# Reviewing a nanobody design against a DUF4907 domain-containing protein

The starting design was a nanobody (VHH) modelled against a DUF4907 domain-containing protein from Bacteroidota, possibly a single domain of it. Nothing was measured in the laboratory: every structure and binding effect here was a computational prediction.

Target: MKQYILVLLLSSFFLTSMSQESEVVEAIEYKMVVKLDIRTETFKADTGWGYNIFLDGQQYIHQDIIPSVPEHYGFKSEEDAAKTAQFVANKIRRNIIPPSVTPQELDSLGVYEMKEK

Starting nanobody: QVQLQESGGGLVQPGGSLRLSCAASGSDSSIILAGWYRQPPGKQREWVATITSGGNTYYADSVKGRFAISRDNAKNTVYLQMNDLKPEDTAVYYCNALFPGSSSWGQGTQVTVSS

Structure prediction before any mutation:
């Protein structure tokens, strides 16, 4: 069975505010790995919910606590863990490397409440 | 911590071939997914090829049919065979790999295609 890659290349788009340059036109390349099998699952952990991520059947991530934050406990609910796992899986599909999450992203997902500075 | 080391870059004439290697070392260095990326002079880093743990391979259109990605699990190494090289293939080539619970980039190896 042949494997096919669908790679979408966008050769241009406009970003009005970039790094050091204003009015810079950047090309964004999209890569779509059609046949990469990404599976997520949730599990009940000691201090809350966690998730596993498998790439082509091999476990890549086992996350039993909320990642990238100072607190050491799991997600409040299975839904929160599942939402976070799917967010990470989508980063892998978009070829975002590393596919890590930030506290800001977790807050935006509604799965972690960032404390004021 | 897992480290990646690229090698095999150099100067080659158009139509020539090079083989790049990316060796993983350190604890838990089983490669789950690996890719080659390149940064041409003055351009953003771009994807070249990917290989999965199952052995499936994927290529950017610009290199399909000329480049071949492969892996040697016993050596924990990923290769990029580059044939029929063209001046537009000139770039710093980087490997990236995902390992259990981590990921890493190599430092890059220069490929220059010039007559």
């Amino acid at each position: 069975m042949k494997q096919y890659i669908l790679v979408l290349l966008l050769s241009s788009f406009f970003l009005t505010s970039m790094s050091q340059e204003s009015e810079v036109v950047e090309a964004i390349e999209y890569k779509m790995v059609v046949k990469l099998d990404i599976r997520t699952e949730t599990f009940k952990a000691d201090t809350g919910w966690g998730y596993n991520i498998f790439l082509d059947g091999q476990q890549y991530i086992h996350q039993d606590i909320i990642p990238s934050v100072p607190e050491h406990y799991g997600f409040k609910s299975e839904e929160d863990a599942a939402k976070t796992a799917q967010f990470v899986a989508n980063k892998i599909r978009r070829n975002i490397i590393p596919p890590s999450v930030t506290p800001q992203e977790l807050d935006s997902l509604g799965v972690y409440e960032m404390k004021e500075k | 911590q897992v480290q990646l080391q690229e090698s095999g870059g150099g100067l080659v004439q158009p139509g020539g071939s090079l083989r790049l290697s990316c060796a993983a070392s350190g604890s838990d260095s089983s490669i789950i997914l690996a890719g080659w990326y390149r940064q041409p002079p003055g351009k953003q880093r771009e994807w070249v090829a990917t290989i999965t743990s199952g052995g499936n391979t994927y290529y950017a259109d610009s290199v399909k049919g000329r480049f071949a990605i492969s892996r040697d699990n016993a050596k924990n190494t990923v290769y990029l065979q580059m044939n029929d090289l063209k001046p537009e293939d000139t770039a710093v080539y980087y490997c990236n790999a995902l390992f259990p619970g981590s990921s890493s980039w190599g430092q890059g190896t220069q490929v220059t295609v010039s007559s």

Numbering ran sequentially along each chain, with no antibody scheme. In CDR1, the binder's Ile32 rested against target strand residues Leu55, Gln58 and Tyr60, and Leu33 against target Leu36. In CDR2, Thr52 met target Leu36 and Asp56, and Tyr58 lay along target Lys35. In CDR3, Leu98 packed against target Tyr60, while Gly101 formed a backbone-to-backbone hydrogen bond with it. The binder's Asn96 and framework residues Tyr37 and Trp105 surrounded target Ile97, with Tyr37 also hydrogen-bonded to target Asn95.

Each step made substitutions in the binder and was compared with the parent, the best design up to that point.

## Step 1: lysine in place of Asn96

Asn96, in CDR3, had packed against target Ile97. With lysine there, the nanobody was far less likely to bind, by the model, and had no reliable pose. A long, charged side chain was probably hard to accommodate beside a hydrophobic isoleucine.

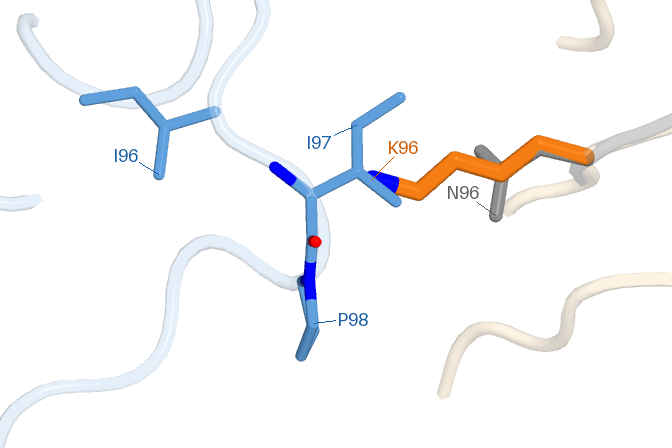
Lysine in place of Asn96, overlaid on the parent's pose near target Ile96, Ile97 and Pro98, with the old side chain gray, the new one orange and the target blue. Each close-up shows one of several predicted models, with close polar atoms joined by dashes; some don't hold up in repeat predictions, and the text doesn't count them.

## Step 2: histidine in place of Leu98

Leu98 had leaned on the ring of target Tyr60. The predicted effect of histidine was negative. His98 reached target Leu55, Tyr60 and Ile97, but the binder shifted, gaining contacts elsewhere while Tyr37 left target Ile97 and Tyr58 left target Lys35. A polar ring may have suited this greasy patch less well than leucine.

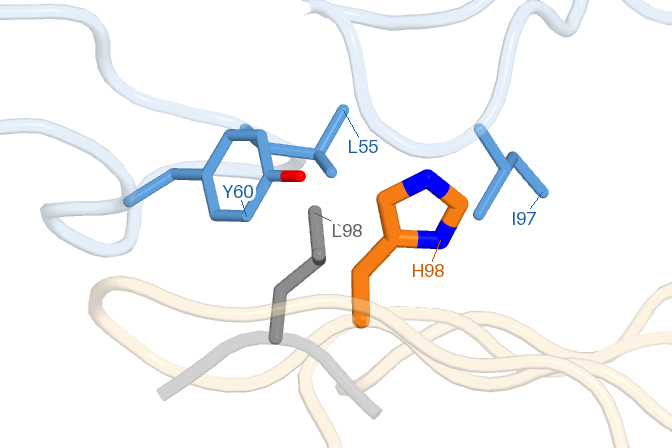
Histidine in place of Leu98, with target Leu55, Tyr60 and Ile97.

## Step 3: arginine in place of Ser102

Ser102, in CDR3, had only grazed target Tyr60. Arginine left the predicted binding about the same, and the parent was kept. Although the pose moved, Arg102 also just brushed Tyr60, so its charge probably remained in solvent.

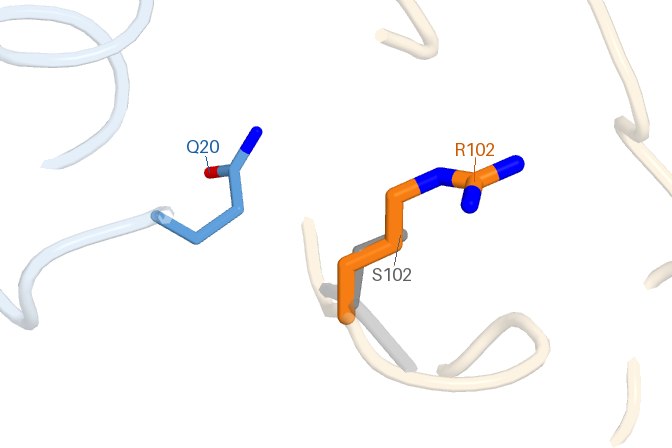
Arginine in place of Ser102, with the parent overlaid on the new pose and target Gln20 drawn.

## Step 4: valine in place of Leu33

Leu33 had packed against target Leu36. Shortening it to valine was expected to hurt. Val33 held no steady contact, and in the shifted pose Tyr37 lost target Ile97, although Leu98 and Trp105 made new contacts there. Valine probably lacked the reach to meet Leu36.

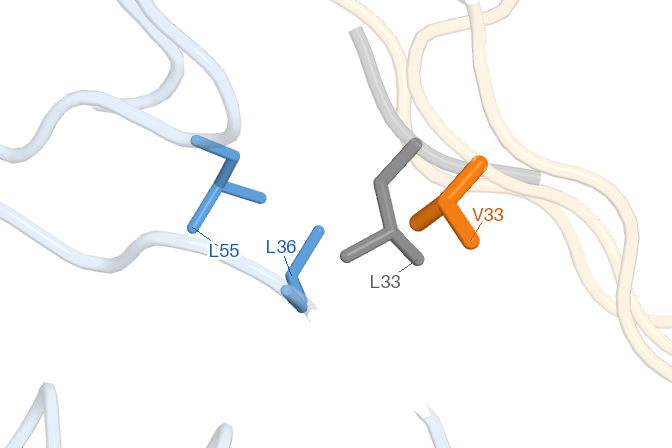
Valine in place of Leu33, with target Leu36 and Leu55.

## Step 5: Arg30, Phe33, Asp54 and Asp56

Arginine went in place of Ser30, phenylalanine in place of Leu33, and aspartate in place of both Gly54 and Asn56. Leu33 had packed on target Leu36 and Gly54 had skimmed target Asp56; the others had no stable partner. The predicted effect was strongly negative, leaving no trustworthy pose. Crowding at Leu36 or repulsion from the target's aspartate could have contributed, but no substitution was isolated.

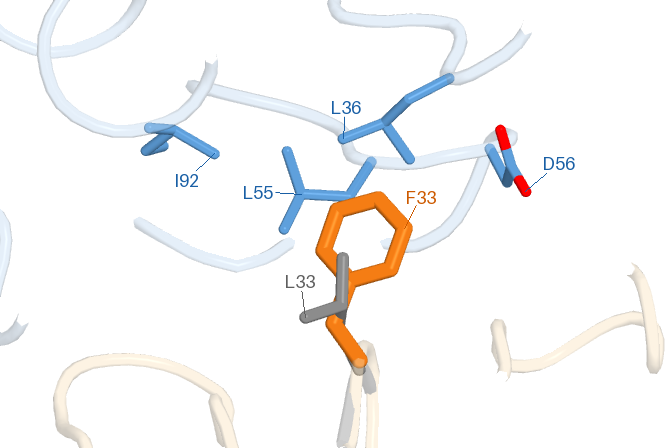
Phenylalanine in place of Leu33, overlaid on the parent's pose near target Leu36, Leu55, Asp56 and Ile92.

## Step 6: aspartate in place of Thr52

Thr52 had packed against target Leu36 and hydrogen-bonded to target Asp56. Aspartate was expected to hurt badly, and the binder could not be placed with confidence. The substitution removed a methyl group and a hydrogen-bond donor, and probably set two negative charges against each other.

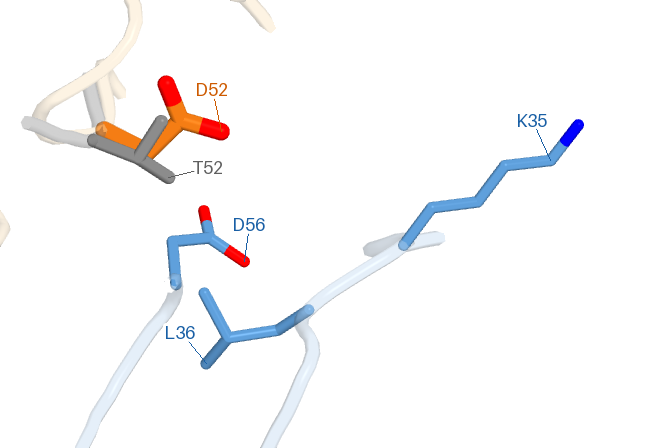
Aspartate in place of Thr52, with target Lys35, Leu36 and Asp56.

## Step 7: aspartate in place of Phe99

Phe99, in CDR3, had made only glancing contact with target Tyr60. By the model, the aspartate variant was much less likely to bind. No dependable pose emerged. So light a contact did not explain the loss; the charge may have disturbed the loop.

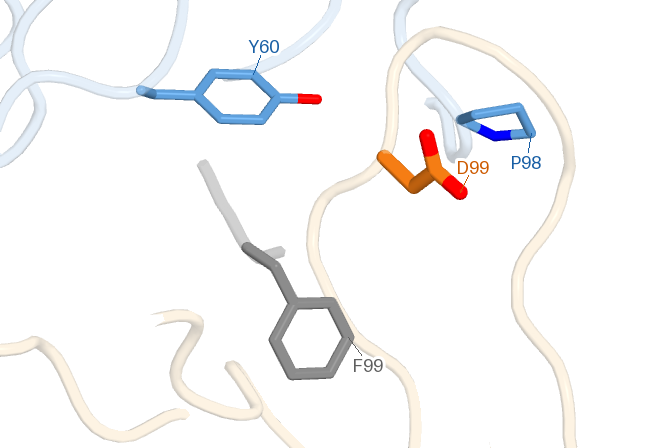
Aspartate in place of Phe99, overlaid on the parent's pose near target Tyr60 and Pro98.

## Step 8: glutamate in place of Tyr58

The binder's Tyr58 had lain against target Lys35. Glutamate had a negative predicted effect. Glu58 settled on target Val33 and Val34 instead of pairing with the lysine. The shifted binder gained CDR2 hydrogen bonds, but Leu33 lost target Leu36, and Tyr37 and Trp105 lost target Ile97. This stretch seemed to prefer an aromatic surface to a complementary charge.

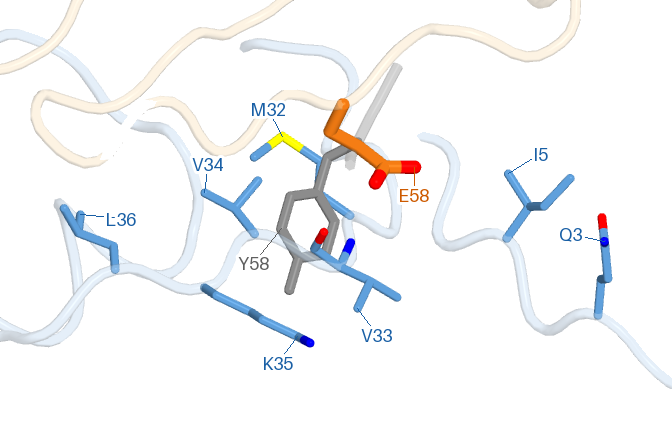
Glutamate in place of Tyr58, with target Met32, Val33, Val34, Lys35 and Leu36.

## Step 9: phenylalanine in place of Ser102

Ser102 had sat at the fringe of target Tyr60. Phenylalanine made binding less likely, by the model. The ring still only grazed Tyr60, while the pose shifted and Trp47 met target Val33. The contacts offered no clear reason, though an exposed hydrophobic group may have been less welcome than serine or arginine.

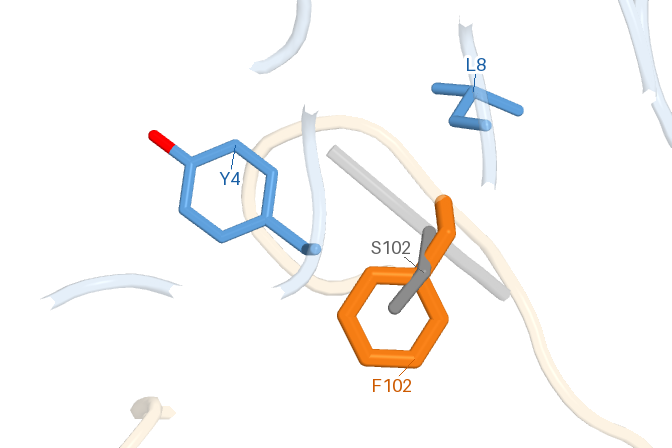
Phenylalanine in place of Ser102, with the parent overlaid on the new pose and target Tyr4 and Leu8 drawn.

## Step 10: arginine in place of Ser53

Ser53, in CDR2, had lightly touched target Leu55, Asp56 and Gln58. Arginine was expected to hurt. It hydrogen-bonded to the backbone of Asp56 and packed on Gln58, but the pose moved. Its bulk may have cost more than those contacts returned.

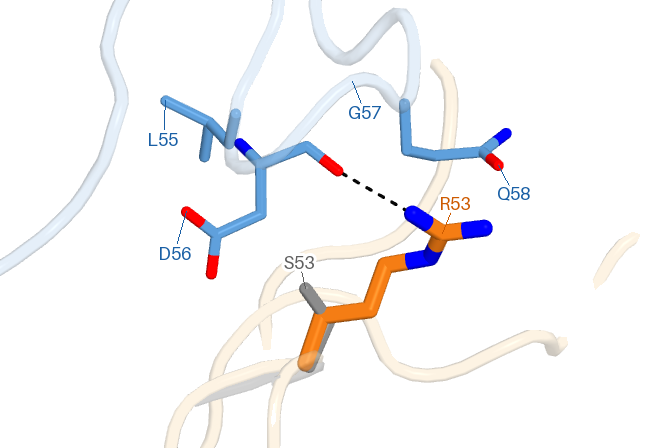
Arginine in place of Ser53, with the parent overlaid on the new pose beside target Leu55, Asp56, Gly57 and Gln58.

## Step 11: Ile33, Ala53, Glu101 and Asp102

This step put isoleucine in place of Leu33, alanine in place of Ser53, glutamate in place of Gly101 and aspartate in place of Ser102. Leu33 had met target Leu36, Gly101 had bonded to the backbone of target Tyr60, and both serines had been peripheral. The variant was far less likely to bind, by the model, and lacked a credible pose. Losing glycine's flexibility might have broken the backbone pairing, but the cause could not be separated.

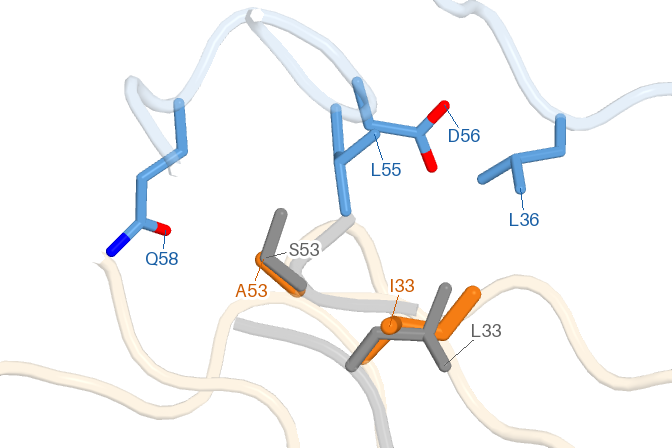
Isoleucine in place of Leu33 and alanine in place of Ser53, overlaid on the parent's pose near target Leu36, Leu55, Asp56 and Gln58.

## Step 12: Val32, Leu54, Tyr99 and His103

Valine went in place of Ile32, leucine in place of Gly54, tyrosine in place of Phe99 and histidine in place of Ser103. Ile32 had packed on target Leu55, Gln58 and Tyr60; the others had skimmed target Asp56, Tyr60 or Pro98. Together they had a negative predicted effect. In a shifted pose, Leu54 packed on target Asp56 and His103 on target Pro98, but Val32 no longer reached Tyr60. That loss was one possible cause.

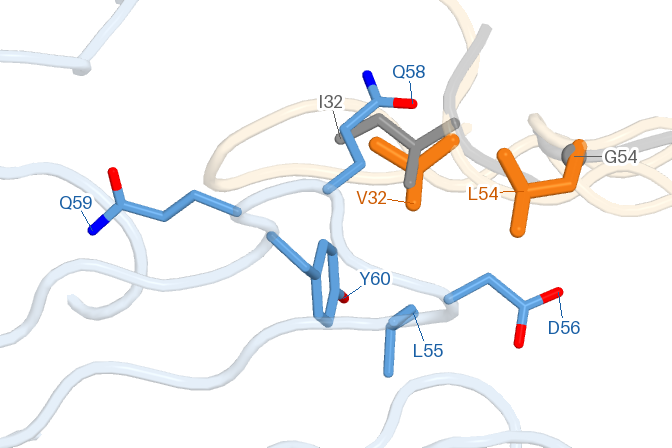
Valine in place of Ile32 and leucine in place of Gly54, with the parent overlaid on the new pose beside target Leu55, Asp56, Gln58 and Tyr60.

## Step 13: Asp59, Pro98, Arg102 and Pro103

Here aspartate stood in place of Tyr59, arginine in place of Ser102, and proline in place of both Leu98 and Ser103. Only Leu98 had packed firmly, against target Tyr60. The combination was expected to hurt severely, and no convincing pose remained. Arg102 had been tolerated alone, so prolines distorting CDR3 were a plausible but unisolated explanation.

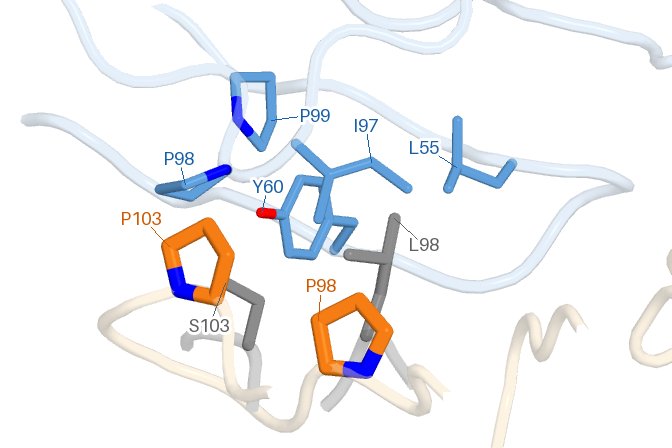
Proline in place of Leu98 and Ser103, overlaid on the parent's pose near target Leu55, Tyr60, Ile97, Pro98 and Pro99.

## Step 14: isoleucine in place of Tyr59

Tyr59, in CDR2, had no lasting target contact. The predicted effect of isoleucine was neutral, and the parent stayed. The pose shifted and Ile59 brushed target Met32, apparently too lightly to matter.

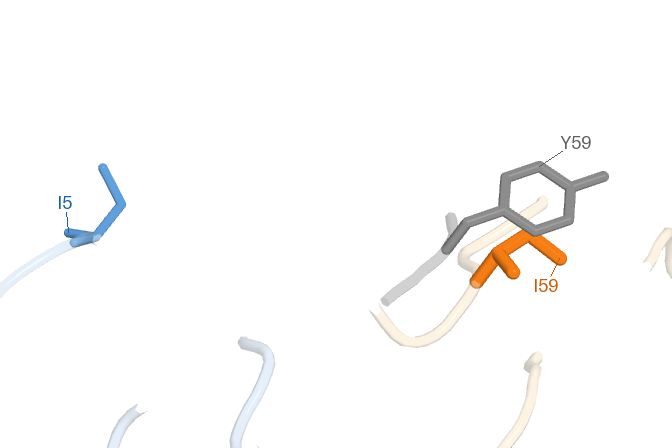
Isoleucine in place of Tyr59, with target Ile5.

## Step 15: Leu32, Lys54, Phe58 and Ala99

Leucine went in place of Ile32, lysine in place of Gly54, phenylalanine in place of Tyr58 and alanine in place of Phe99. Ile32 had packed on target Leu55, Gln58 and Tyr60, and Tyr58 on target Lys35; Gly54 had grazed target Asp56, and Phe99 target Tyr60. This set was expected to help, and it became the parent.

Leu32 kept target Gln58 and Tyr60, Phe58 kept target Lys35, Lys54 packed on target Asp56, and Ala99 stayed peripheral. As the pose moved, Ser53 hydrogen-bonded to target Gln58 and Leu98 gained target Leu55 and Ile97, while Trp105 lost Ile97. A positive charge beside Asp56 was a reasonable source of benefit, but the credit belonged to the group.

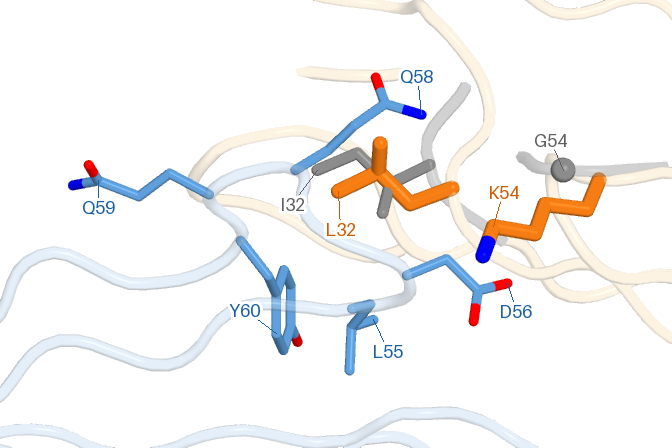
Leucine in place of Ile32 and lysine in place of Gly54, with target Leu55, Asp56, Gln58 and Tyr60.

## Step 16: glycine in place of Ser53

In the new parent, Ser53 had hydrogen-bonded to target Gln58. With glycine, the nanobody was more likely to bind, by the model, and the substitution was carried forward. Gly53 merely grazed target Asp56. The binder resettled, with Tyr37 and Arg45 packing on target Tyr30 and Phe58 on target Val34, while Leu98 left target Ile97. As arginine had suggested, room or flexibility here may have mattered more than a hydrogen bond.

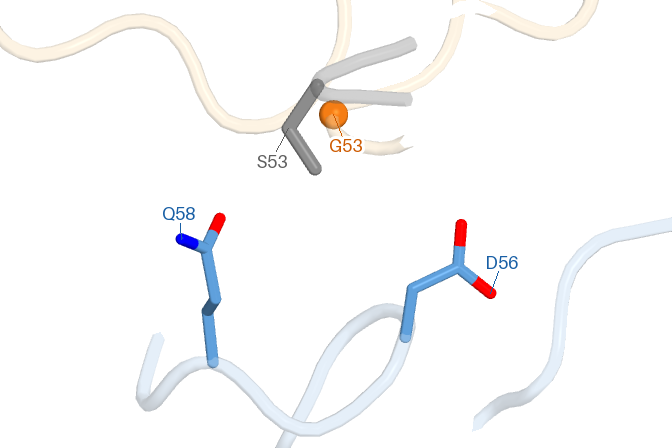
Glycine in place of Ser53, with target Asp56 and Gln58.

## Step 17: histidine in place of Asn96

Asn96 had still packed against target Ile97. Histidine had a positive predicted effect and joined the parent. His96 kept the same partner, so the contacts alone did not explain the gain. A flat, largely uncharged ring probably covered isoleucine better than asparagine, without the charge that lysine had brought.

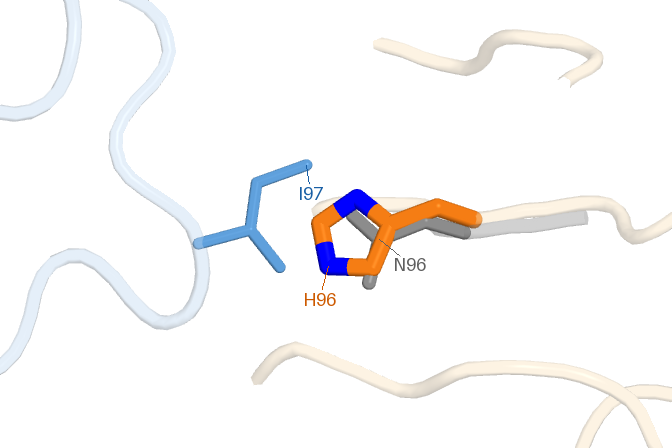
Histidine in place of Asn96, with target Ile97.

## Step 18: Ile32, Gly54, Tyr58 and Phe99

Isoleucine in place of Leu32, glycine in place of Lys54, tyrosine in place of Phe58 and phenylalanine in place of Ala99 reversed step 15. Leu32 had packed on target Gln58 and Tyr60, Lys54 on target Asp56, and Phe58 on target Val33, Val34 and Lys35; Ala99 had brushed target Tyr60. The predicted effect was sharply negative, with no reliable pose. Because these residues had supported a pose in the starting design, Gly53, His96 or both seemed to depend on the step 15 background.

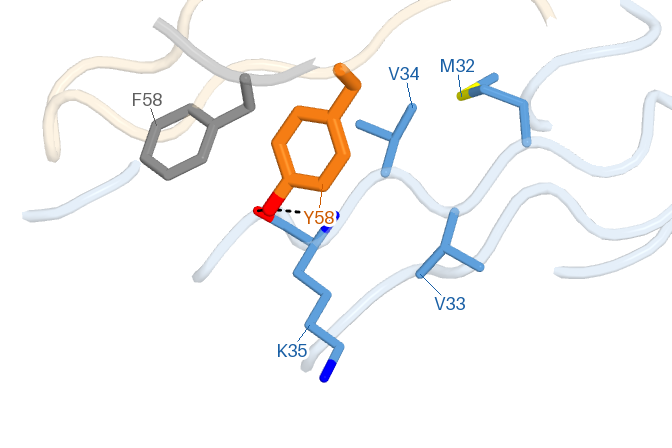
Tyrosine in place of Phe58, with target Met32, Val33, Val34 and Lys35.

## Step 19: Thr32, Phe53, Met98 and Glu100

Threonine went in place of Leu32, phenylalanine in place of Gly53, methionine in place of Leu98 and glutamate in place of Pro100. Both leucines had packed on target Tyr60 and nearby residues, while Gly53 had skimmed target Asp56 and Gln58, and Pro100 target Gln59 and Tyr60. Binding became far less likely, by the model, and the placement was uncertain. Bulk at position 53 or poorer packing around Tyr60 could have been responsible; neither was isolated.

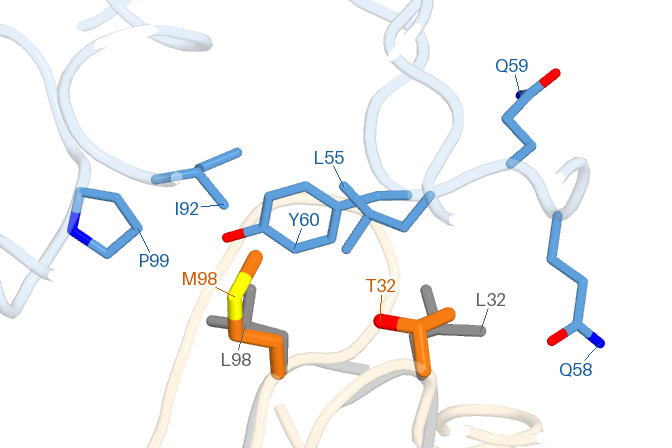
Methionine in place of Leu98 and threonine in place of Leu32, overlaid on the parent's pose near target Leu55, Gln58, Tyr60 and Pro99.

## The resulting design and the target's preferences

The best design came from step 17 and carried Leu32, Gly53, Lys54, Phe58, His96 and Ala99. It had a confidently predicted interface and was far more likely to bind than the starting design, by the model.

Final nanobody: QVQLQESGGGLVQPGGSLRLSCAASGSDSSILLAGWYRQPPGKQREWVATITGKGNTFYADSVKGRFAISRDNAKNTVYLQMNDLKPEDTAVYYCHALAPGSSSWGQGTQVTVSS

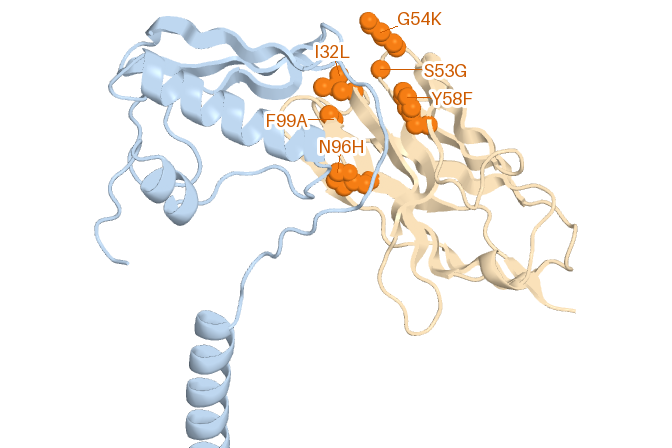
The whole final complex, with the target pale blue, the binder pale orange and side chains that differ from the start as orange spheres.

The predictions favored broad, mostly hydrophobic coverage. Around target Tyr60, that meant leucines at binder positions 32 and 98, with Gly101 pairing to the backbone. Target Leu36 was best served by Leu33 and Thr52. Target Ile97 suited the rings of His96, Tyr37 and Trp105, with Tyr37 also bonding to target Asn95. The target loop from Tyr30 to Lys35 rested on the binder's Tyr37, Arg45, Trp47, Thr50, Trp105 and an aromatic residue at 58. Near target Asp56, the predictions favored glycine at 53 and lysine at 54, the latter supported only together with Leu32, Phe58 and Ala99.

They disfavored acidic residues at binder positions 52, 58 and 99, lysine at 96, histidine at 98, valine at 33, arginine at 53 and phenylalanine at 102. New hydrogen bonds were a poor guide, since several came with weaker predicted binding. The model favored keeping the packing on target Leu36, Tyr60 and Ile97 intact together.